The target was homoarginine-6-hydroxylase 2-ODD-C23.2 (2ODDC23.2) from Arabidopsis thaliana. The site consisted mostly of surface loops, bordered by helices, in which aromatic side chains lay among acidic and basic ones.

Target sequence: MVIYHRKVVFTYVRAKRFYHFLNIEMVTDFKSLLPVIDISPLLAKCDDFDMAEDAGVVEVVGKLDRACRDVGFFYVIGHGISDDLINKVKEMTHQFFELPYEEKLKIKITPTAGYRGYQRIGVNFTSGKQDMHEAIDCYREFKQGKHGDIGKVLEGPNQWPGNPQEYKDLMEKYIKLCTDLSRNILRGISLALGGSPYEFEGKMLRDPFWVMRIIGYPGVNQENVIGCGAHTDYGLLTLINQDDDKTALQVKNVDGDWIPAIPIPGSFICNIGDMLTILSNGVYQSTLHKVINNSPKYRVCVAFFYETNFEAEVEPLDIFKEKHPRKETSQVAKRVVYGQHLINKVLTTFANLVENS

Starting minibinder, 114 residues: DERVKRLIEMAEYLLKEAEELIKNGDLEEAIKAAEWLLLEVKYLIFLARMLMEQGDLEAARRLLQLATELINLAQEIVDLALKLNPDSEEAKRLLEEVKKLIDRLEQLLEEIKN

Here is the predicted structure of the unmutated complex.
Amino acid sequence: MVIYHRKVVFTYVRAKRFYHFLNIEMVTDFKSLLPVIDISPLLAKCDDFDMAEDAGVVEVVGKLDRACRDVGFFYVIGHGISDDLINKVKEMTHQFFELPYEEKLKIKITPTAGYRGYQRIGVNFTSGKQDMHEAIDCYREFKQGKHGDIGKVLEGPNQWPGNPQEYKDLMEKYIKLCTDLSRNILRGISLALGGSPYEFEGKMLRDPFWVMRIIGYPGVNQENVIGCGAHTDYGLLTLINQDDDKTALQVKNVDGDWIPAIPIPGSFICNIGDMLTILSNGVYQSTLHKVINNSPKYRVCVAFFYETNFEAEVEPLDIFKEKHPRKETSQVAKRVVYGQHLINKVLTTFANLVENS
Amino acid sequence: DERVKRLIEMAEYLLKEAEELIKNGDLEEAIKAAEWLLLEVKYLIFLARMLMEQGDLEAARRLLQLATELINLAQEIVDLALKLNPDSEEAKRLLEEVKKLIDRLEQLLEEIKN
């Protein structure tokens, strides 16, 4: 089954590119598709001293640059994370969300749990409209006192489901792999911006915070149910692992049109966030996206958010200010303190959750 | 050249922090500091190569000398970690990385002499 799915995806991508090559009149149809990037040449060399000069890396870097300048979303294949692990993450998440509410509420989000845990269907709002999803919120764990008074509200362990029994171990392995994958993609993005591979691993970026939202979208028998309202992501990079059989994610392209992010089995969907926009001196823009549900089937999405260090004071990097100077009409880049923003967002979200319960 | 100055300042900071962590016996944090030292070494080598291509061999040599100091400290941390826990997979990985970086650094220093 895994080999069959990868072969089908590979054949589909080749057929689309072949059609594009032979039929120039189909160019506008290809504007409706997100790029598919095989990053295996990047991963093969990302720990090598001379990776910047490798021909395979140069090719991947060019594709990353184009994708990040255009739509800011792309599929990642050749990422080295097994299909078995990717599918188990979704399968065990399905199993948890299928439990009775009373069982899910055992790990409900509370202040004493560090604002980590389960949120029931219908308590989240985006831009004043109800989001029809349930979720588990998880954050990087850190030592008591590490992030001062600001970080105190997030201290403590994540609340992992006890059913399925293996959930915690699976997810902690998955988080490690997503963290490593995101770092390696960011090395490619750093090269794409004209820096060294390590520009996103400096003092304020090399010990990244992470956020994970494990999201369940109940099936609907109506059209255009808002699963998650339009937004941009706050951090550097997002990896999305979603169910294969329904399209619900929509991405706003540079022309202002909403295009579907059709699932590709075995891939991650990857997008850039607001902190990357700031760090790149505005060269790469974070992208509005939303989830619109039209399916009677339950759909799972596990979103991993690779962020800055908690204490990071985020401003454009000097090398990117030099290589990509801002135009006089551009908005002045602001210095942003990541941890303060995150805590404000966590507290506001929880206050709204309590108010709507 | 302000980037080179900031990198030198960062490397000096990392040296002091790692020495303090070792003195305090916080082995897990010391291993993390070693990982960050090796990352800084990679960045210093990247910049040194850029300076060599531009013909600024004196600046390149200074960056490679600083990288040598960071590698030596990282190796001390990794050697201590393996002495205390021979089965540490993180320390084993860092030891292999140290060996590769030492070989690369020696190669680049020989290229500057020629």

Helix 2 of the starting binder lay along the target loop spanning S196 to D207. Helix 1 reached target K203, D318 and I319, and helix 4 met target F49 and D50. All complexes were modeled, and all binding outcomes were predicted from them rather than measured. Each round mutated the best design so far, called the parent. Mutations always refer to binder residues.

## Round 1: L14W, K42W

L14W replaced a helix 1 leucine that grazed target R206. K42W replaced a helix 2 lysine that rested against target Y198, near the like charge of R187. The predicted effect was strongly negative, and the parent was kept. The variant could not be placed reliably on the target. Two bulky indole rings may have crowded the interface, although neither mutation was tested alone.

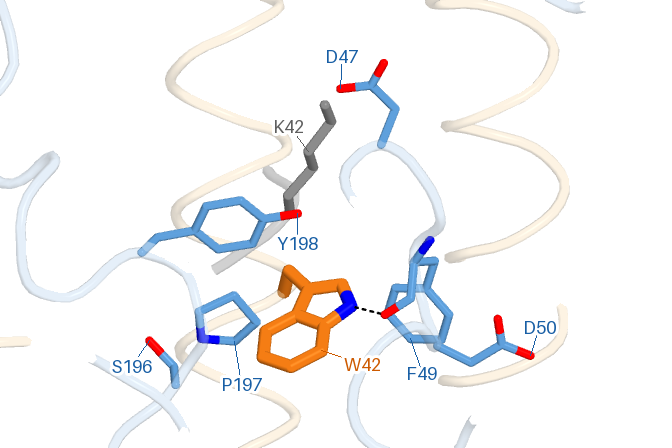
K42W is shown near target F49, P197 and Y198, with the old side chain in gray, the new one in orange and target residues in blue. These views use one predicted model apiece and draw its polar contacts as dashes; some don't hold up in repeat predictions, and the text doesn't count them.

## Round 2: R6L, M10L, Y13W

These mutations all fell on helix 1, where R6 formed a salt bridge with target D318, M10 lay against target K203, and Y13 had no stable partner. Their predicted effect was negative, and they were discarded. No dependable binding arrangement emerged. Leucine cannot pair with an aspartate, so losing the D318 bridge was one plausible cause.

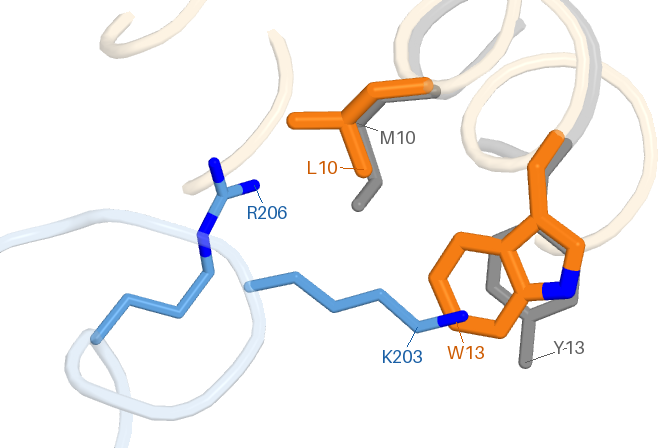
M10L and Y13W are shown with target K203 and R206.

## Round 3: M10W, Y13E

M10W enlarged the residue lying against target K203, and Y13E made an unengaged position acidic. The predicted effect was slightly positive, and the variant became the parent. W10 preserved the contact with K203, while E13 formed a salt bridge to the same lysine. This charge pair probably helped, though its share could not be separated from that of the tryptophan.

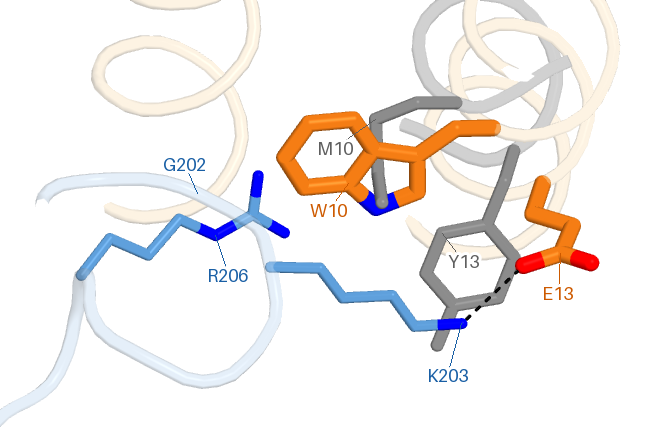
M10W and Y13E are shown with target G202, K203 and R206.

## Round 4: W10I, E17Y

W10I exchanged the ring beside target K203 for a smaller, branched side chain, and E17Y replaced a glutamate with no persistent contact. A slightly positive predicted effect carried both forward. I10 only brushed target R206, Y17 found no partner, and binder R3 loosened its contact with target I319. The contacts did not explain the gain.

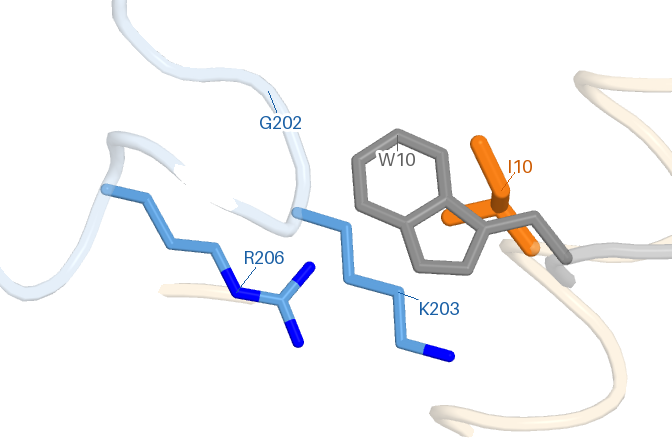
W10I is shown beside target G202, K203 and R206.

## Round 5: I10L, Y17E

I10L changed the branching of the residue that brushed target R206, and Y17E returned the unengaged tyrosine to glutamate. The pair had a negative predicted effect and was dropped. L10 settled against target K203, E17 grazed R206, and binder I45 replaced L101 as a contact of target F49. These shifts gave no clear reason for the decline.

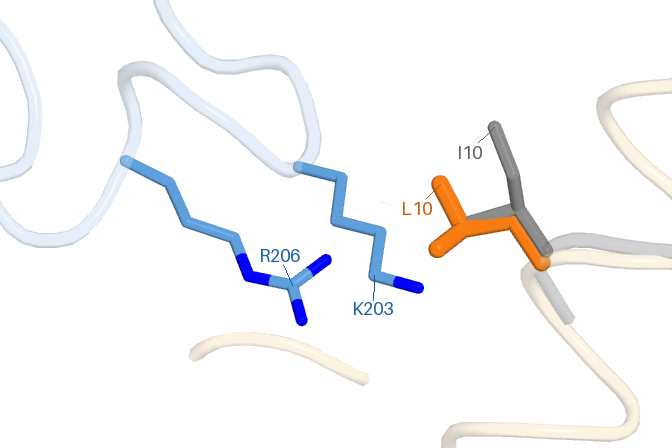
I10L is shown with target K203 and R206.

## Round 6: W36Y, Y43S, L101M

On helix 2, W36 lay against target R206 and D207, while Y43 covered target S196 and Y198 and hydrogen-bonded to E199. On helix 4, L101 touched target F49. Mutating all three had a neutral predicted effect, so the parent remained.

Y36 kept only the R206 contact, S43 scarcely reached the loop, and M101 stayed on F49. Elsewhere, binder R3 gained contacts with target D318 and I319, binder I45 met F49, and binder K42 and E53 no longer sat near like charges. These changes may have offset the lost aromatic surface.

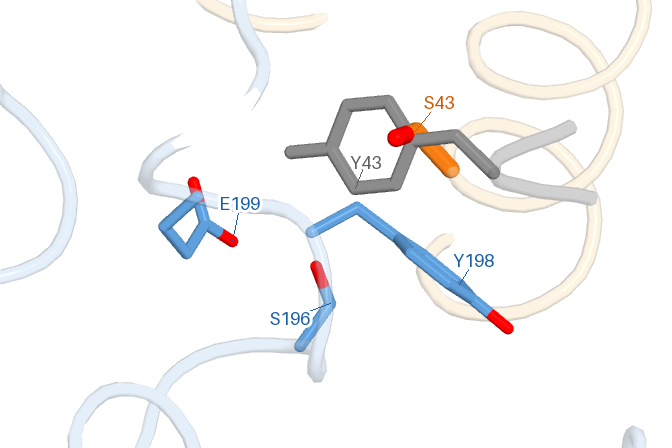
Y43S is shown with target S196, Y198 and E199.

## Round 7: L14E, R49H

L14E put an acid where leucine had grazed target R206. R49H shortened a helix 2 arginine that formed salt bridges with target D50 and E53 and a hydrogen bond to the F49 backbone. The predicted effect was neutral, and neither was adopted.

E14 paired with R206, but H49 made only a hydrogen bond to target E53. Binder R6 and E13 also lost their salt bridges, while R3 gained one with target E199. The gains and losses appeared to cancel.

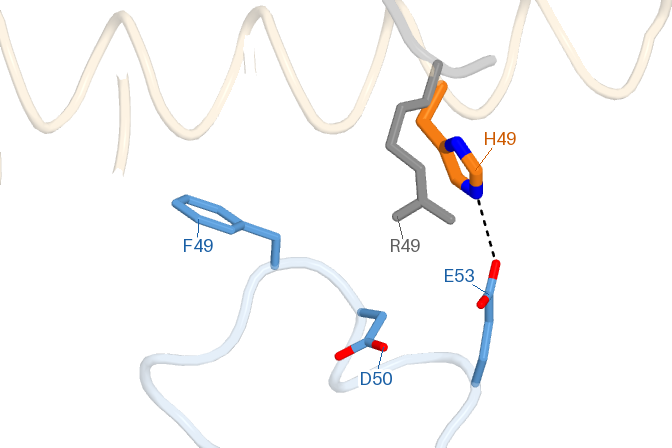
R49H is shown with target F49, D50 and E53.

## Round 8: I10L, Y17E, A30L

The round 5 mutations recurred with A30L on helix 2. Of the original residues, only I10 reached the target, lightly touching R206. The predicted effect was again negative, leaving the parent in place. L10 lay against target K203, and neither E17 nor L30 made a lasting contact. Adding L30 evidently did not rescue the pair.

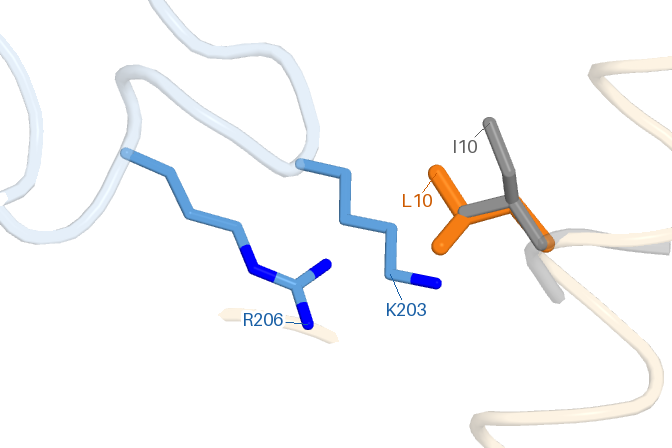
I10L is shown near target K203 and R206.

## Round 9: I10Y, E13L, Y17E

I10Y enlarged the residue skimming target R206, E13L removed the acid paired with target K203, and Y17E replaced a tyrosine without a partner. The set was rejected after a slightly negative predicted effect. Y10 contacted both basic residues and hydrogen-bonded to R206, which also formed a salt bridge with E17. L13 hardly reached K203, suggesting that the lost charge pair may have outweighed these additions.

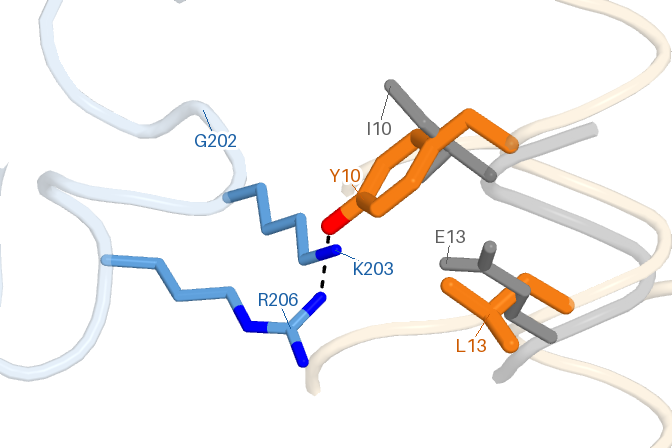
I10Y and E13L are shown with target G202, K203 and R206.

## Round 10: R3A, I10A, Y17E, L47Y

R3A and I10A trimmed side chains in marginal contact with target I319 and R206, respectively. Y17E and the helix 2 mutation L47Y changed residues with no stable contacts. Together they had a positive predicted effect and formed the new parent.

Neither alanine engaged the target, and E17 paired with R206. Y47 lay against target S196 and hydrogen-bonded to its backbone and to E199, while binder F46 extended its contact to target G195. Tyrosine's longer reach and hydroxyl plausibly suited this polar stretch of loop, although its contribution was not isolated.

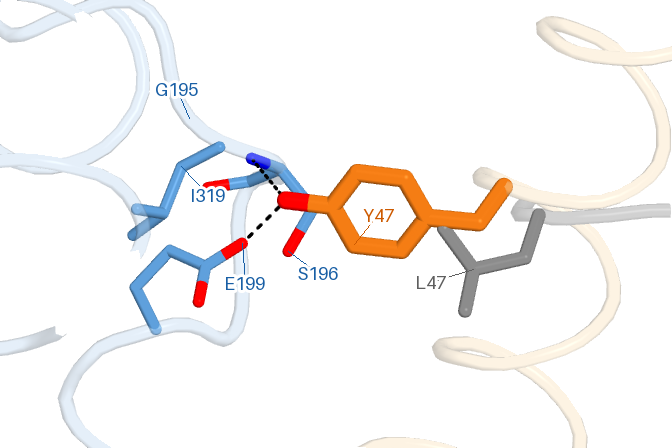
L47Y is shown with target G195, S196, E199 and I319.

## Round 11: L14Y, F46I, L101M

In the parent, L14 rested on target R206, F46 covered target G195, S196 and P197, and L101 touched target F49. The predicted effect of mutating them was strongly negative, and the variant was discarded. It yielded no reliable complex.

L101M had been tolerated in round 6, which cast more suspicion on the other two. Isoleucine may have lacked the flat face needed against the glycine and proline, or position 14 may have poorly accommodated a large ring, as round 1 also allowed.

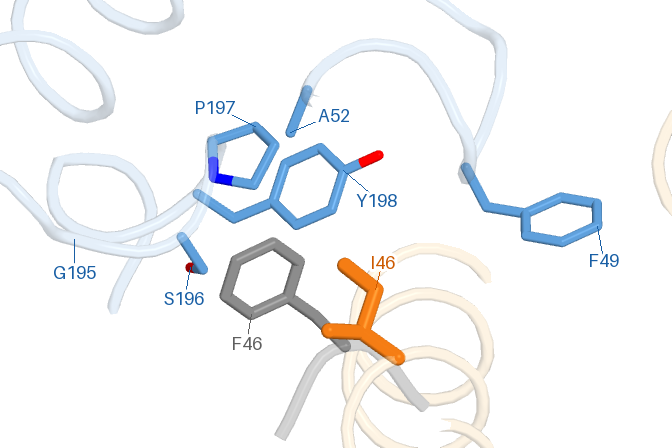
F46I is shown with target F49, A52 and the segment from G195 to Y198.

## Round 12: A3R, A30L, L101A

A3R restored the starting arginine and A30L added a larger hydrophobic group, both in place of alanines without stable target contacts. L101A shortened a residue touching target F49. The predicted effect was strongly positive, and all three entered the parent.

R3 now formed a salt bridge with target E322, while L30 remained unengaged. A101 still touched F49, and binder K42 and I45 joined it there. The smaller residue may have let helices 2 and 4 fit more closely around the ring, but the new bridge or an indirect effect of L30 could also have contributed.

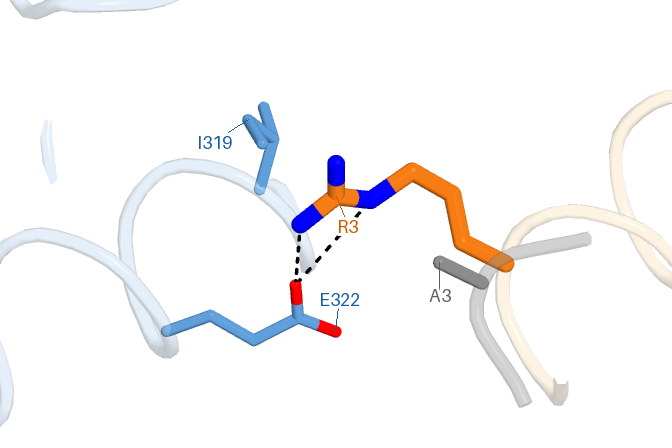
A3R is shown with target I319 and E322.

## Round 13: A10R

A10R placed a long, basic side chain where alanine had no lasting contact. With a neutral predicted effect, it was not retained. R10 only skimmed target E201 and G202, apparently adding little itself. Binder E17 and E28 gained salt bridges with target R206 and K143, respectively, but binder A101 lost target F49 and binder R3 approached the like charge of target K323.

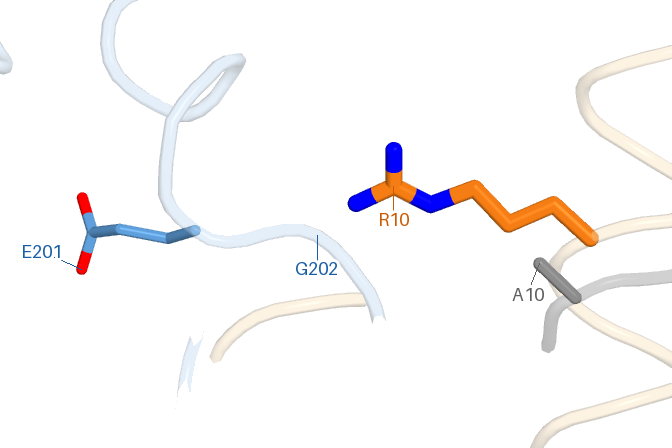
A10R is shown beside target E201 and G202.

## Round 14: V4L, K5E

V4L enlarged a hydrophobic residue and K5E reversed a charge, both at helix 1 positions that did not engage the target. The predicted effect was negligible, and the parent stood. Neither new side chain made a stable contact, which probably explained the tolerance despite small shifts elsewhere.

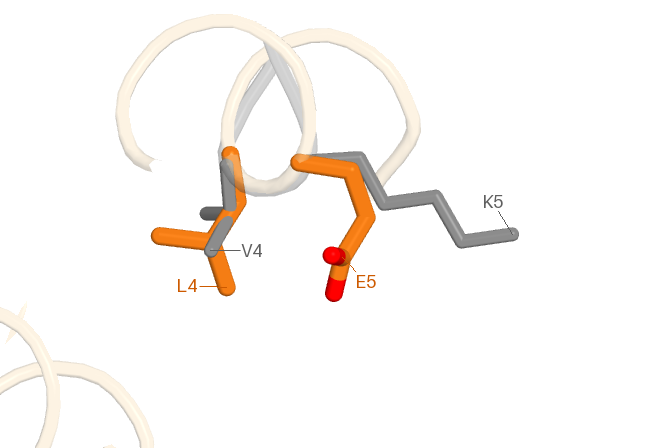
V4L and K5E are shown, with no target residue near enough to be drawn.

## Round 15: A10R, E40D

A10R again replaced the unengaged alanine, now alongside E40D, which shortened a helix 2 acid that grazed target R206. The combination was neutral in its predicted effect and was set aside. D40 formed a salt bridge with R206, but R10 brought a positive charge close to that same arginine. This repulsion, and the loss of binder Y43's hydrogen bond to target E199, may have canceled the benefit.

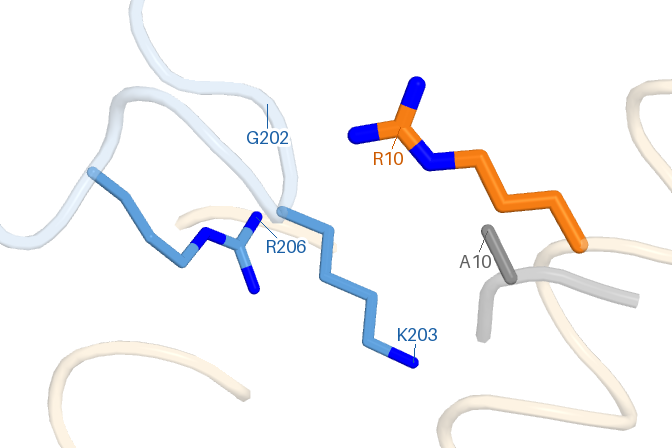
A10R is shown with target G202, K203 and R206.

## Round 16: E13Y

E13Y restored the starting tyrosine in place of a glutamate that lay along target K203 and paired with its charge. The predicted effect was neutral, so E13 stayed. Y13 kept contact with the lysine without the salt bridge, while binder L14 settled against target R206 and binder E28 paired with target K143. The K203 bridge thus seemed dispensable in this parent, at least when a ring maintained the contact.

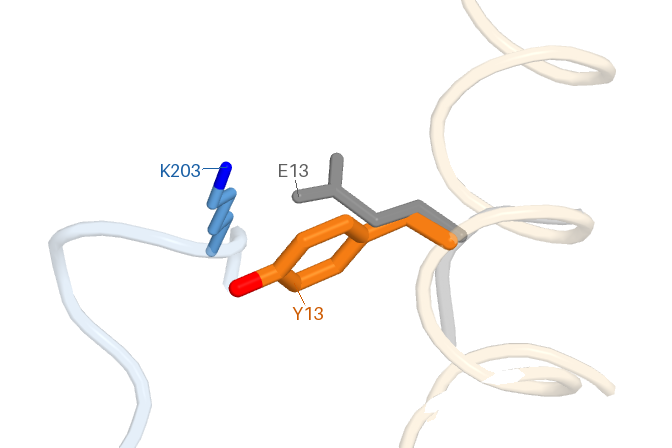
E13Y is shown next to target K203.

## Round 17: E35D, E40D

Two helix 2 glutamates were shortened: E35, which had no stable partner, and E40, which lightly touched target R206. A neutral predicted effect left the parent unchanged. D35 remained unengaged and D40 paired with R206. As in round 15, binder Y43 lost its contact with target S196 and its hydrogen bond to E199, although here it bonded to the backbone of target Y198. Aspartate at position 40 appeared to trade one interaction for another.

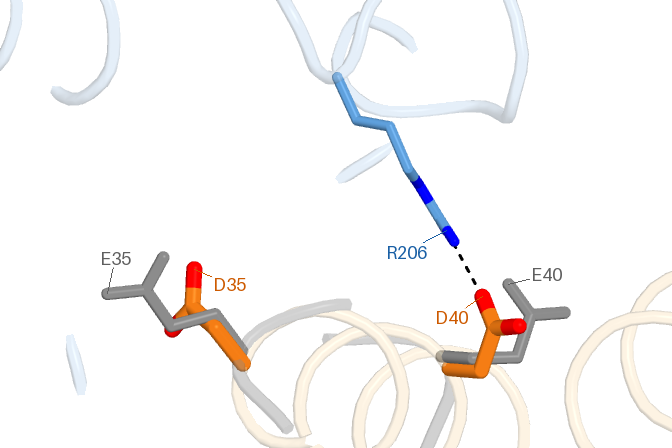
E40D and E35D are shown with target R206.

## Final design and target preferences

The best design was the round 12 variant, with a strongly positive predicted effect relative to the start. Its net mutations were M10A, Y13E, A30L, L47Y and L101A.

Final sequence: DERVKRLIEAAEELLKEAEELIKNGDLEELIKAAEWLLLEVKYLIFYARMLMEQGDLEAARRLLQLATELINLAQEIVDLALKLNPDSEEAKRLLEEVKKAIDRLEQLLEEIKN

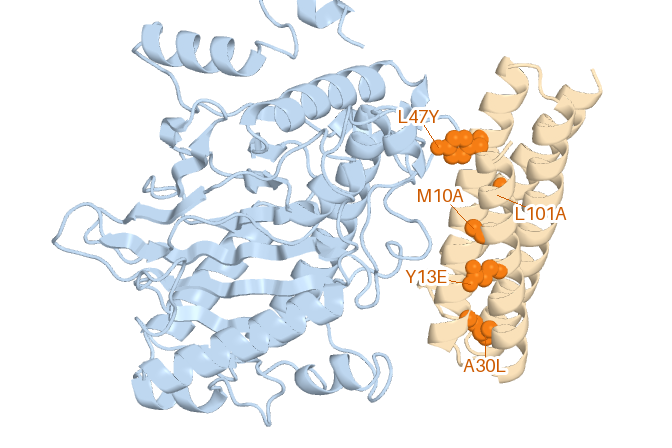
The final complex is shown with the target in pale blue, the binder in pale orange and side chains that differ from the start as orange spheres.

The predictions favored a largely aromatic face on helix 2 against the target loop from G195 to D207. Binder F46 covered target G195 to P197, binder Y43 and Y47 combined ring contacts with hydrogen bonds to target E199, binder L39 met target Y198 and E201, and binder W36 lay on target R206 and D207. Around target F49, the favored arrangement was a small residue at binder position 101 accompanied by K42, I45 and R104.

Complementary charges surrounded these contacts. Binder R3 and R6 faced the acidic target patch of D318 and E322, binder R49 and R104 faced the patch of D50 and E53, and binder E13 and D26 paired with target K203 and K143, respectively. Position 13 also accepted tyrosine, and position 10 needed no more than alanine.

The predictions disfavored combinations that put large rings at binder positions 14 or 42, replaced F46 with isoleucine, or removed the charge of R6, although none of these changes was tested alone. Every variant with leucine at position 10 also fared worse. Extra salt bridges to target R206 brought no predicted gain when other contacts were lost, so the predictions favored additions that preserved the existing fit along the loop and around target F49.